Interviewer: A glutamate sits beside an arginine in a loop of the target, just before a helix begins. That loop belongs to the site we are looking at on 5-carboxymethyl-2-hydroxymuconate Delta-isomerase from Limnobacter, and the binder is a nanobody.

The target sequence is MPHVTVEYSSNLSTLDVPWVLYKLNQCLVDLDIFQESDIKTRAYRADPFLIGLQDEAVEHAFFVVRVEMLSGRERAVKVQVGQALLRTLEVLRIGLPEVTTQLTVQVQEIEPEIYFKSYTTGD

The starting nanobody is QVQLQESGGGLVQAGGSLRLSCKASGIIIRKNLLTWYRQAPGKERELVALINIRGLTYTVDSVKGRFTISRDNVQNTVYLEMNNLKPEDTAVYYCNAVNPKTNVSYWGQGTQVTVSS

Predicted starting complex, target first:
């Protein structure tokens, strides 16, 4: 663990999603709190989507990052994860001209005693 | 033995300034996530500011622009510079260090800050 899920509105269609996922993983590696091979990031394009009641004069978008990590870390560690990821999105300038894009990061905890993991090989 | 010793607290008038210090021994502060917390009477302990091993800082909105966290890796000391103090900032301020690899955590004893109107 961690598991990272990106969800974004389909009107962000020119976004370089593979590059964003790479930069999010690089951010998490640089915090030095996770094993690199345990960081699993995926993205989902939301189509259709709706934000509020949609004003024709203003176009809106969202880009949401959810990080699931095992519980037991200090509060400051979890705050650092959320803030570092949000800053990464801001530096990447996620969005389009004349589109108001909401960037959010959420950190969720999973109880270690009910998280199960195994490995398989291609034998 | 690891110790974190806070100092620099006291009584100050509203609008005034204080600088808190947290001197560490037995750990290297550059290798730790460093955080200032505070706890007002009857309230839960809350995070105020942090600085990570790469020097990235975060400060909560209620003190943003007034408080600044910094560190001196040579003196093994972390600071909280508090400006434009308000009565709402009255609390015991605690220094915390977390090793990000091991999650081992250390706390100081706290220093009282009292802001009078």
């Amino acid at each position: 663990m961690p598991h990272v899920t990106v969800e974004y509105s389909s009107n962000l269609s020119t976004l370089d999603v593979p590059w964003v996922l790479y930069k999010l993983n690089q951010c998490l590696v640089d915090l030095d709190i996770f094993q690199e091979s345990d960081i699993k990031t995926r993205a989902y394009r939301a189509d259709p989507f709706l934000i509020g009641l949609q004003d024709e004069a203003v176009e809106h978008a969202f880009f949401v990052v959810r990080v699931e990590m095992l519980s037991g870390r200090e509060r400051a560690v979890k705050v650092q994860v959320g803030q570092a990821l949000l800053r990464t999105l801001e530096v990447l300038r996620i969005g389009l001209p004349e589109v108001t894009t909401q960037l959010t990061v959420q950190v969720q905890e999973i109880e270690p005693e009910i998280y199960f993991k195994s490995y398989t090989t291609g034998d | 033995q690891v110790q974190l010793q806070e100092s620099g607290g006291g009584l100050v008038q509203a609008g005034g300034s204080l600088r808190l210090s947290c001197k560490a021994s037995g750990i290297i502060i550059r290798k730790n996530l460093l955080t200032w917390y505070r706890q007002a009477p009857g309230k839960e302990r809350e995070l105020v500011a942090l600085i990570n091993i790469r020097g990235l800082t975060y400060t909560v909105d209620s003190v943003k622009g007034r408080f600044t966290i910094s560190r001196d890796n040579v003196q093994n000391t972390v600071y909280l510079e508090m400006n434009n103090l308000k009565p709402e900032d009255t609390a015991v301020y605690y220094c915390n260090a977390v090793n990000p690899k091991t999650n081992v955590s250390y706390w100081g004893q706290g220093t009282q800050v009292t802001v009078s109107s």

Numbering runs sequentially along each chain, with no antibody scheme. How do the two meet?

Designer: Every structure and binding effect here is a computational prediction, with no laboratory measurement behind it. The binder's CDR3 lies against the target's loop residues G72, R73, E74 and D32. CDR1, CDR2 and framework residue L47 cover the target helix from A76 to R87, and CDR2 also reaches D30. Each trial mutates the binder and is compared with the template, the best design so far.

Interviewer: The first trial makes L to W at position 50, R to Y at position 54 and S to G at position 105. Does that improve binding?

Designer: No, predicted binding is far worse. In the template, L50 packs against the target's A76 and V79, R54 forms a salt bridge and a backbone hydrogen bond with D30, and S105 touches E74. The variant has no reliable docked structure, and the blame can't be divided among the three mutations.

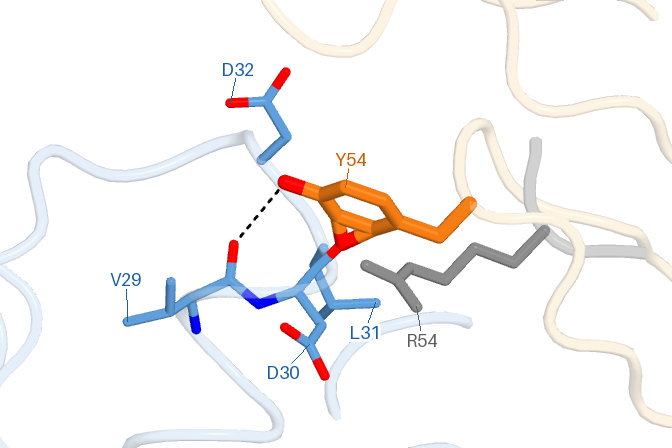
R to Y at position 54 near the target's D30, L31 and D32, with the old side chain gray, the new one orange and target residues blue. In every panel, a dashed line is a polar contact in that particular model; a bond that most other predictions lack is treated as absent in the text.

Interviewer: Would S to A at position 105, alone, be preferred over the template?

Designer: Yes, it is predicted to bind better, and it becomes the template. Serine and alanine both rest against the target's E74, so the contacts don't explain the gain. Perhaps the hydroxyl costs something to bury without earning a hydrogen bond.

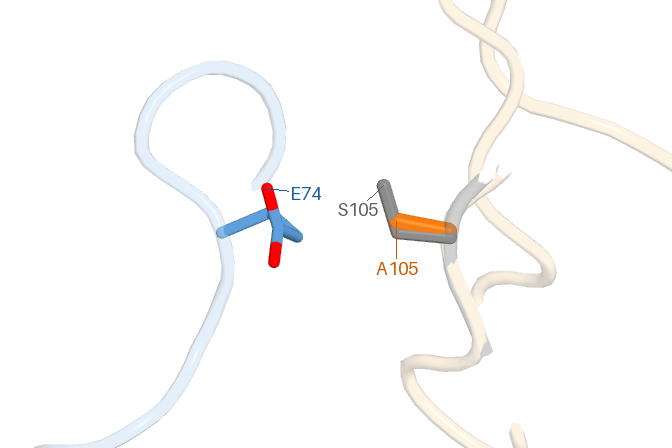
S to A at position 105, beside the target's E74.

Interviewer: Can L to I at position 56, Y to N at position 58 and N to S at position 103 together out-bind the template?

Designer: No, the prediction falls far short. The template's L56 lies against the target's A84 and R87, Y58 covers V79 and Q83, and N103 hydrogen bonds to the backbone of G72 and E74. With both the helix and loop contacts altered, no convincing pose emerges.

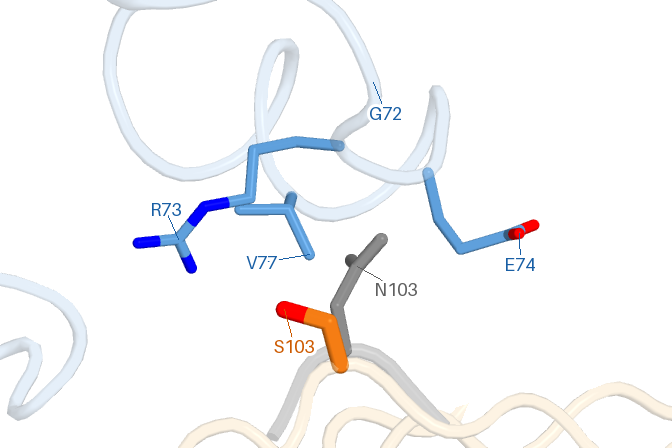
N to S at position 103, laid onto the earlier pose, near the target's G72, R73 and E74.

Interviewer: If we make N to H at position 52, R to Q at position 54 and Y to G at position 58, do we lose affinity?

Designer: Yes, predicted affinity falls sharply. The binder's N52 hydrogen bonds to the target's Q80, and R54 to the backbone of D30. Both are replaced, while glycine removes the whole ring from above V79. The complex can't be modelled with confidence, and any of the three could be responsible.

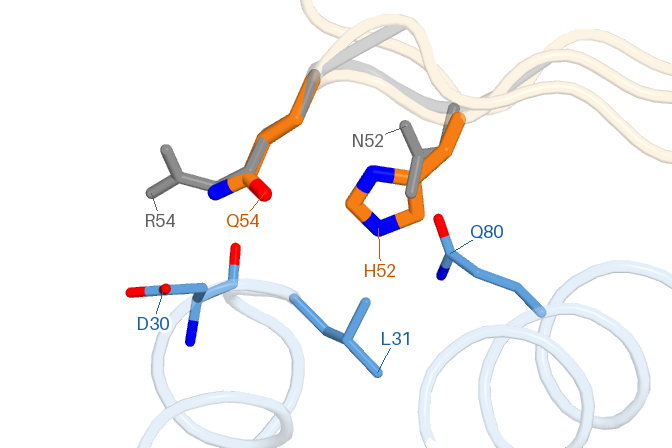
N to H at position 52 and R to Q at position 54, laid onto the earlier pose, with the target's D30, L31 and Q80.

Interviewer: Suppose I only have budget for improvements. Does Y to K at position 58 qualify?

Designer: It doesn't; computed binding drops steeply, and the pose becomes uncertain. Tyrosine offers a broad face to the target's V79 and Q83. Lysine is narrow, flexible and charged, which probably makes it a poor cover for that part of the helix.

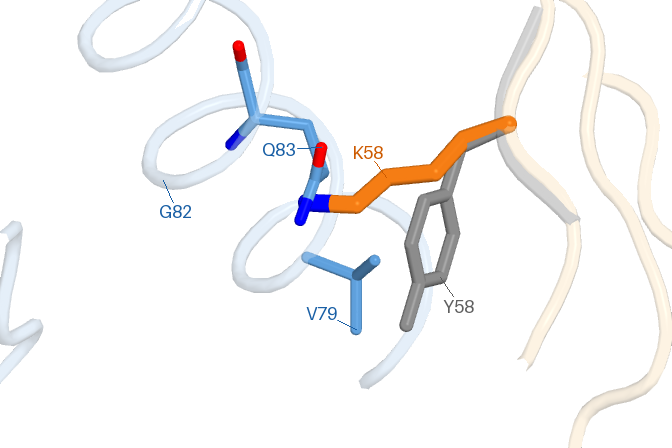
Y to K at position 58, laid onto the earlier pose, near the target's V79 and Q83.

Interviewer: Does N to G at position 103 make the nanobody bind better?

Designer: No, it is predicted to bind worse. Asparagine packs against the target's R73 as well as bonding to the backbone of G72 and E74, whereas glycine keeps no lasting contact. That suggests the side chain fastens CDR3 to the loop.

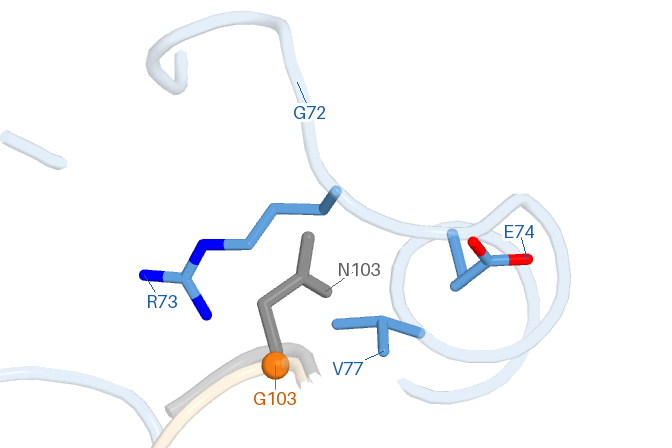
N to G at position 103, facing the target's G72, R73 and E74.

Interviewer: Take L to V at position 33, N to K at position 52 and N to S at position 103. Is that variant preferred?

Designer: No, the template is predicted to bind far better. Its L33, in CDR1, sits against the target's A76, V77 and Q80, and valine has less reach. Both hydrogen-bonding asparagines go as well. No trustworthy pose remains to show which loss matters most.

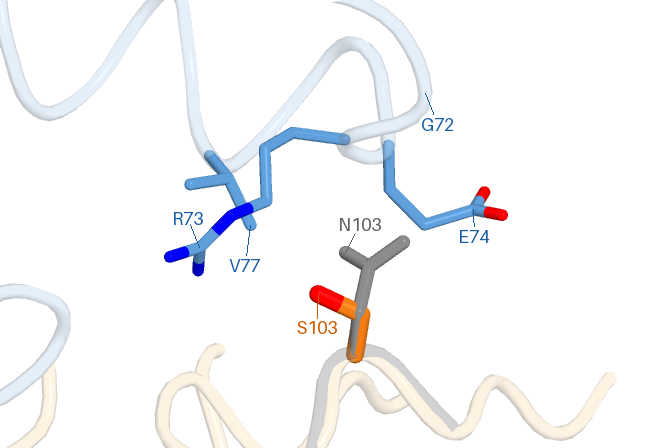
N to S at position 103, overlaid on the earlier pose, with the target's G72, R73, E74 and V77.

Interviewer: Can A to R at position 105 beat the template?

Designer: No, it falls well short in the prediction, with no settled binding pose. Alanine touches the target's E74, so a salt bridge might seem available. But the position apparently suits a small side chain, and arginine may crowd the loop, which has its own positive charges at R73 and neighbouring R75.

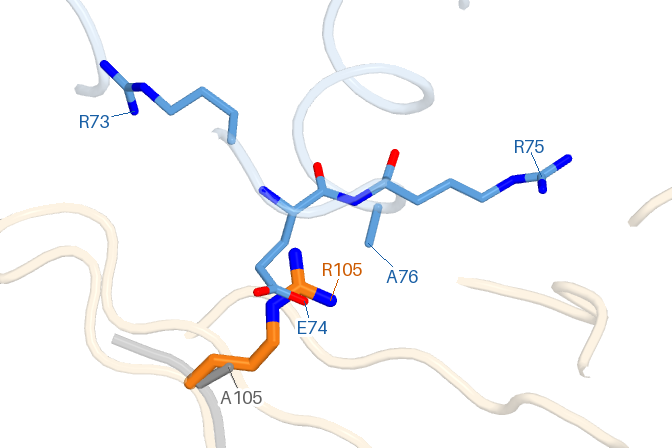
A to R at position 105, laid onto the earlier pose, near the target's R73, E74 and R75.

Interviewer: Do we lose affinity with V to Y at position 98?

Designer: Yes, modelled affinity falls heavily. This CDR3 valine also packs against the target's E74. The tyrosine variant can't be placed reliably, and my inference is that the ring needs more room than the space beside the loop allows.

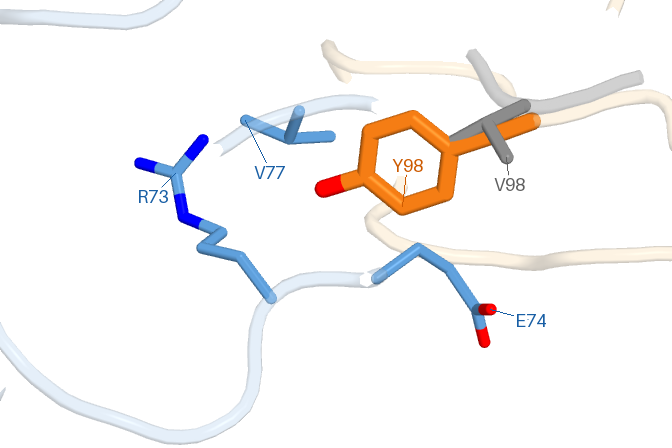
V to Y at position 98, near the target's R73, E74 and V77.

Interviewer: Does N to D at position 103 earn a place in the budget?

Designer: It doesn't; predicted binding goes far down, and the docking is unresolved. Aspartate has nearly asparagine's shape, but it can't donate hydrogen bonds to backbone carbonyls, and it brings a negative charge near the target's E74. Together with the glycine result, this points to the amide itself.

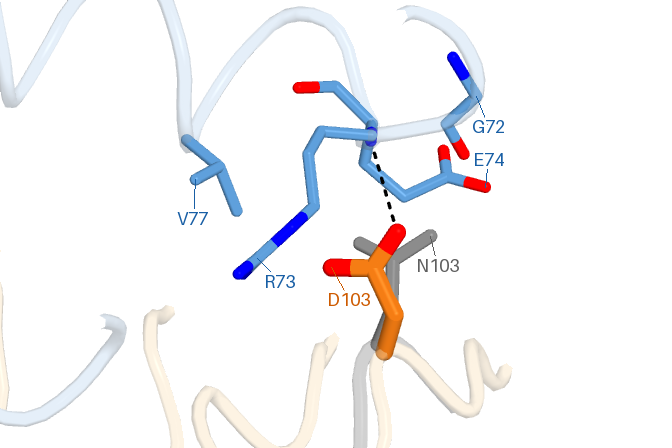
N to D at position 103, beside the target's G72, R73 and E74.

Interviewer: Does K to N at position 101 strengthen binding?

Designer: No, binding is predicted to be much weaker. The binder's K101 forms a salt bridge with the target's D32. Asparagine is shorter and neutral, and the variant has no dependable pose, so that charge pair probably helps position CDR3.

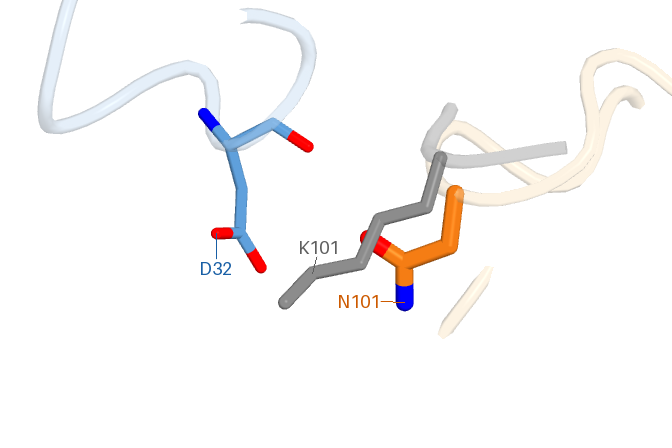
K to N at position 101, laid onto the earlier pose, with the target's D32.

Interviewer: Would you choose L to F at position 50 over the template?

Designer: No, the template binds better in the prediction. Leucine fits against the target's A76 and V79, while phenylalanine leaves the pose in doubt. Both are hydrophobic, so the likely problem is the size and flat shape of the ring.

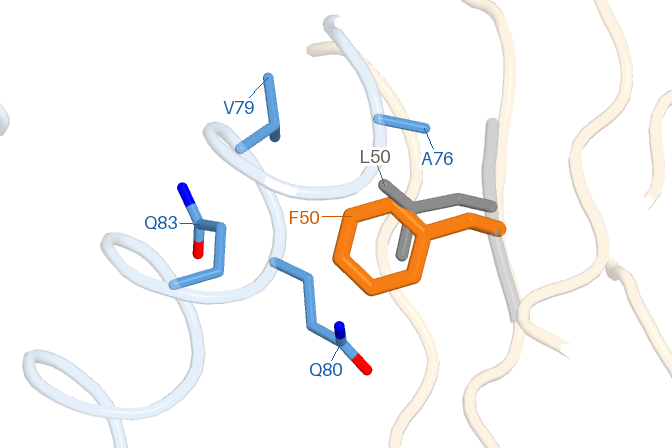
L to F at position 50, near the target's A76, V79 and Q80.

Interviewer: Can L to I at position 56, by itself, out-bind the template?

Designer: No, it is a predicted tie, and leucine stays. Leucine packs against the target's A84 and R87, while isoleucine only grazes R87, so some looseness seems tolerated here. The earlier collapse that included this mutation therefore more likely comes from positions 58 and 103.

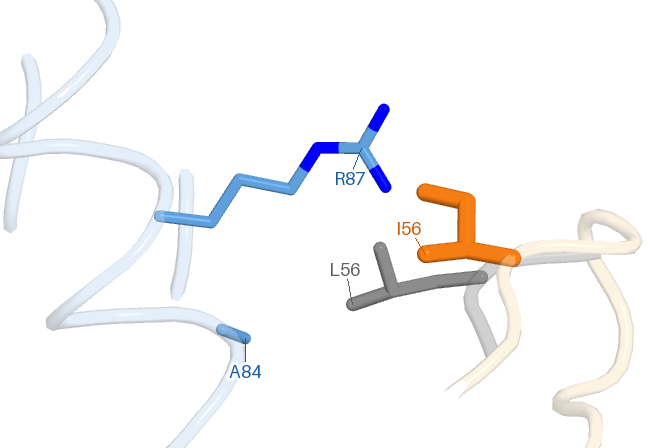
L to I at position 56, with the target's A84 and R87.

Interviewer: If we make Y to V at position 58, does affinity suffer?

Designer: Yes, computed affinity falls a long way, and no clear pose is found. Valine is hydrophobic but probably too short to span the target's V79 and Q83 as tyrosine does. With lysine also faring badly, the ring's broad surface looks important.

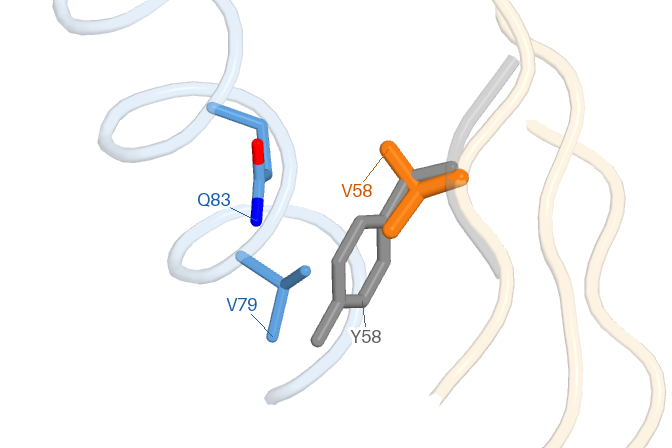
Y to V at position 58, facing the target's V79 and Q83.

Interviewer: On the same budget, does R to N at position 54 qualify?

Designer: It qualifies; predicted binding rises greatly, and this is the new template. Asparagine keeps the hydrogen bond to the backbone of the target's D30 but gives up arginine's packing there. Nearby, the binder's L56 gains contact with Q83, while N52 stops packing against Q80. Those shifts hardly explain so large a gain, though a shorter side chain may make the same bond at less cost in flexibility.

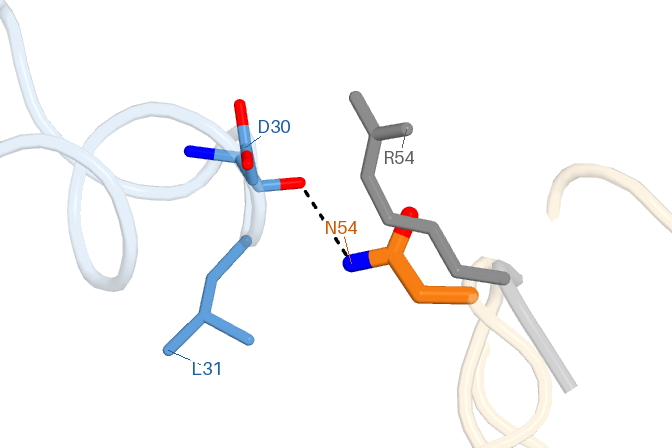
R to N at position 54, beside the target's D30 and L31.

Interviewer: Do I to K at position 53, L to F at position 56 and P to V at position 100 together improve binding?

Designer: Yes, predicted binding goes up, and all three carry forward. The binder's I53 only brushes the target's D30, L31 and D32, whereas lysine packs against D32 and forms a salt bridge with it. Phenylalanine keeps leucine's contacts with Q83, A84 and R87. The template's P100 touches the target only lightly, while valine packs against I33 and makes a backbone hydrogen bond to R73. The binder's N52 also regains its packing against Q80. Each could help, but none is tested alone.

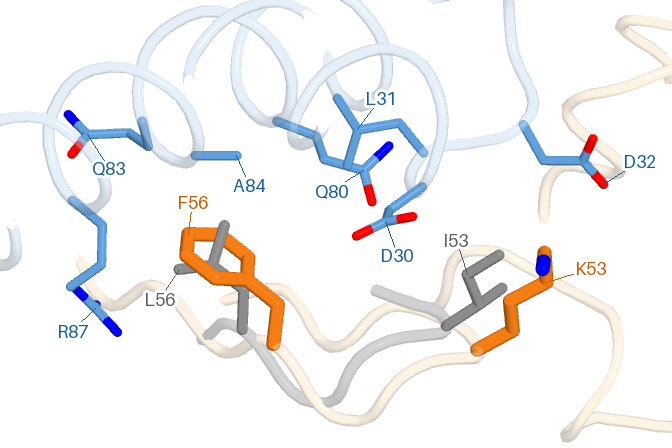
I to K at position 53 and L to F at position 56, with target residues including D32, Q83, A84 and R87.

Interviewer: Would V to I at position 104 be preferred over that template?

Designer: No, neither is predicted to bind better, so valine stays. Neither side chain at this CDR3 position holds a contact with the target, which probably explains why an extra carbon makes little difference.

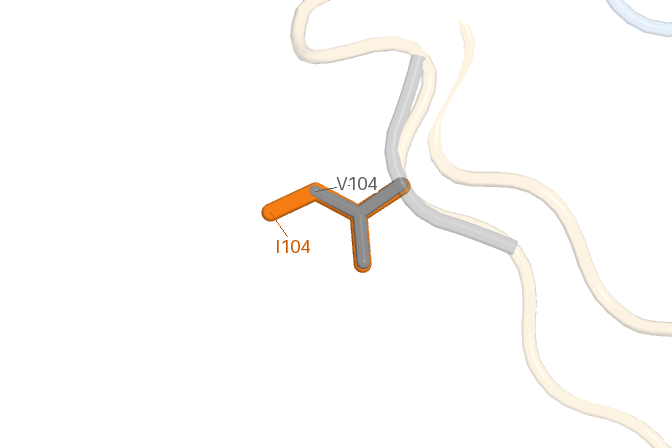
V to I at position 104, with no target residue close enough to be drawn.

Interviewer: Which design comes out best overall?

Designer: The one carrying K53, N54, F56, V100 and A105. It is predicted to bind far better than the starting nanobody, and its modelled interface is confident.

Its sequence is QVQLQESGGGLVQAGGSLRLSCKASGIIIRKNLLTWYRQAPGKERELVALINKNGFTYTVDSVKGRFTISRDNVQNTVYLEMNNLKPEDTAVYYCNAVNVKTNVAYWGQGTQVTVSS

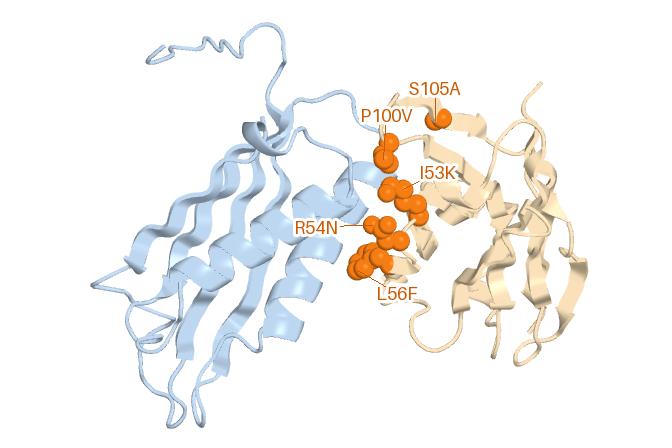
The whole final complex, with the target pale blue, the binder pale orange and side chains that differ from the start as orange spheres.

Interviewer: So what does this target want from a binder?

Designer: Along the target's helix, the predictions favor close hydrophobic packing. The binder's L33, T35, L47 and L50 cover the stretch from A76 to Q80, Y58 lays a ring over V79 and Q83, and leucine or phenylalanine at position 56 meets A84 and R87. Hydrogen bonds from the binder's Y37, N52 and T57 accompany that packing.

Elsewhere they favor neutral amides facing the target's backbone, with N54 at D30 and N103 at G72 and E74. The target's D32 suits positive charge, from K101 and possibly K53. Beside the target's E74, compact nonpolar side chains such as V98 and A105 do best.

They argue against bulk at binder positions 50, 98 and 105, against trading the ring at 58 for lysine or valine, against removing the charge at 101, and against replacing the amide at 103, even with an acid of the same shape.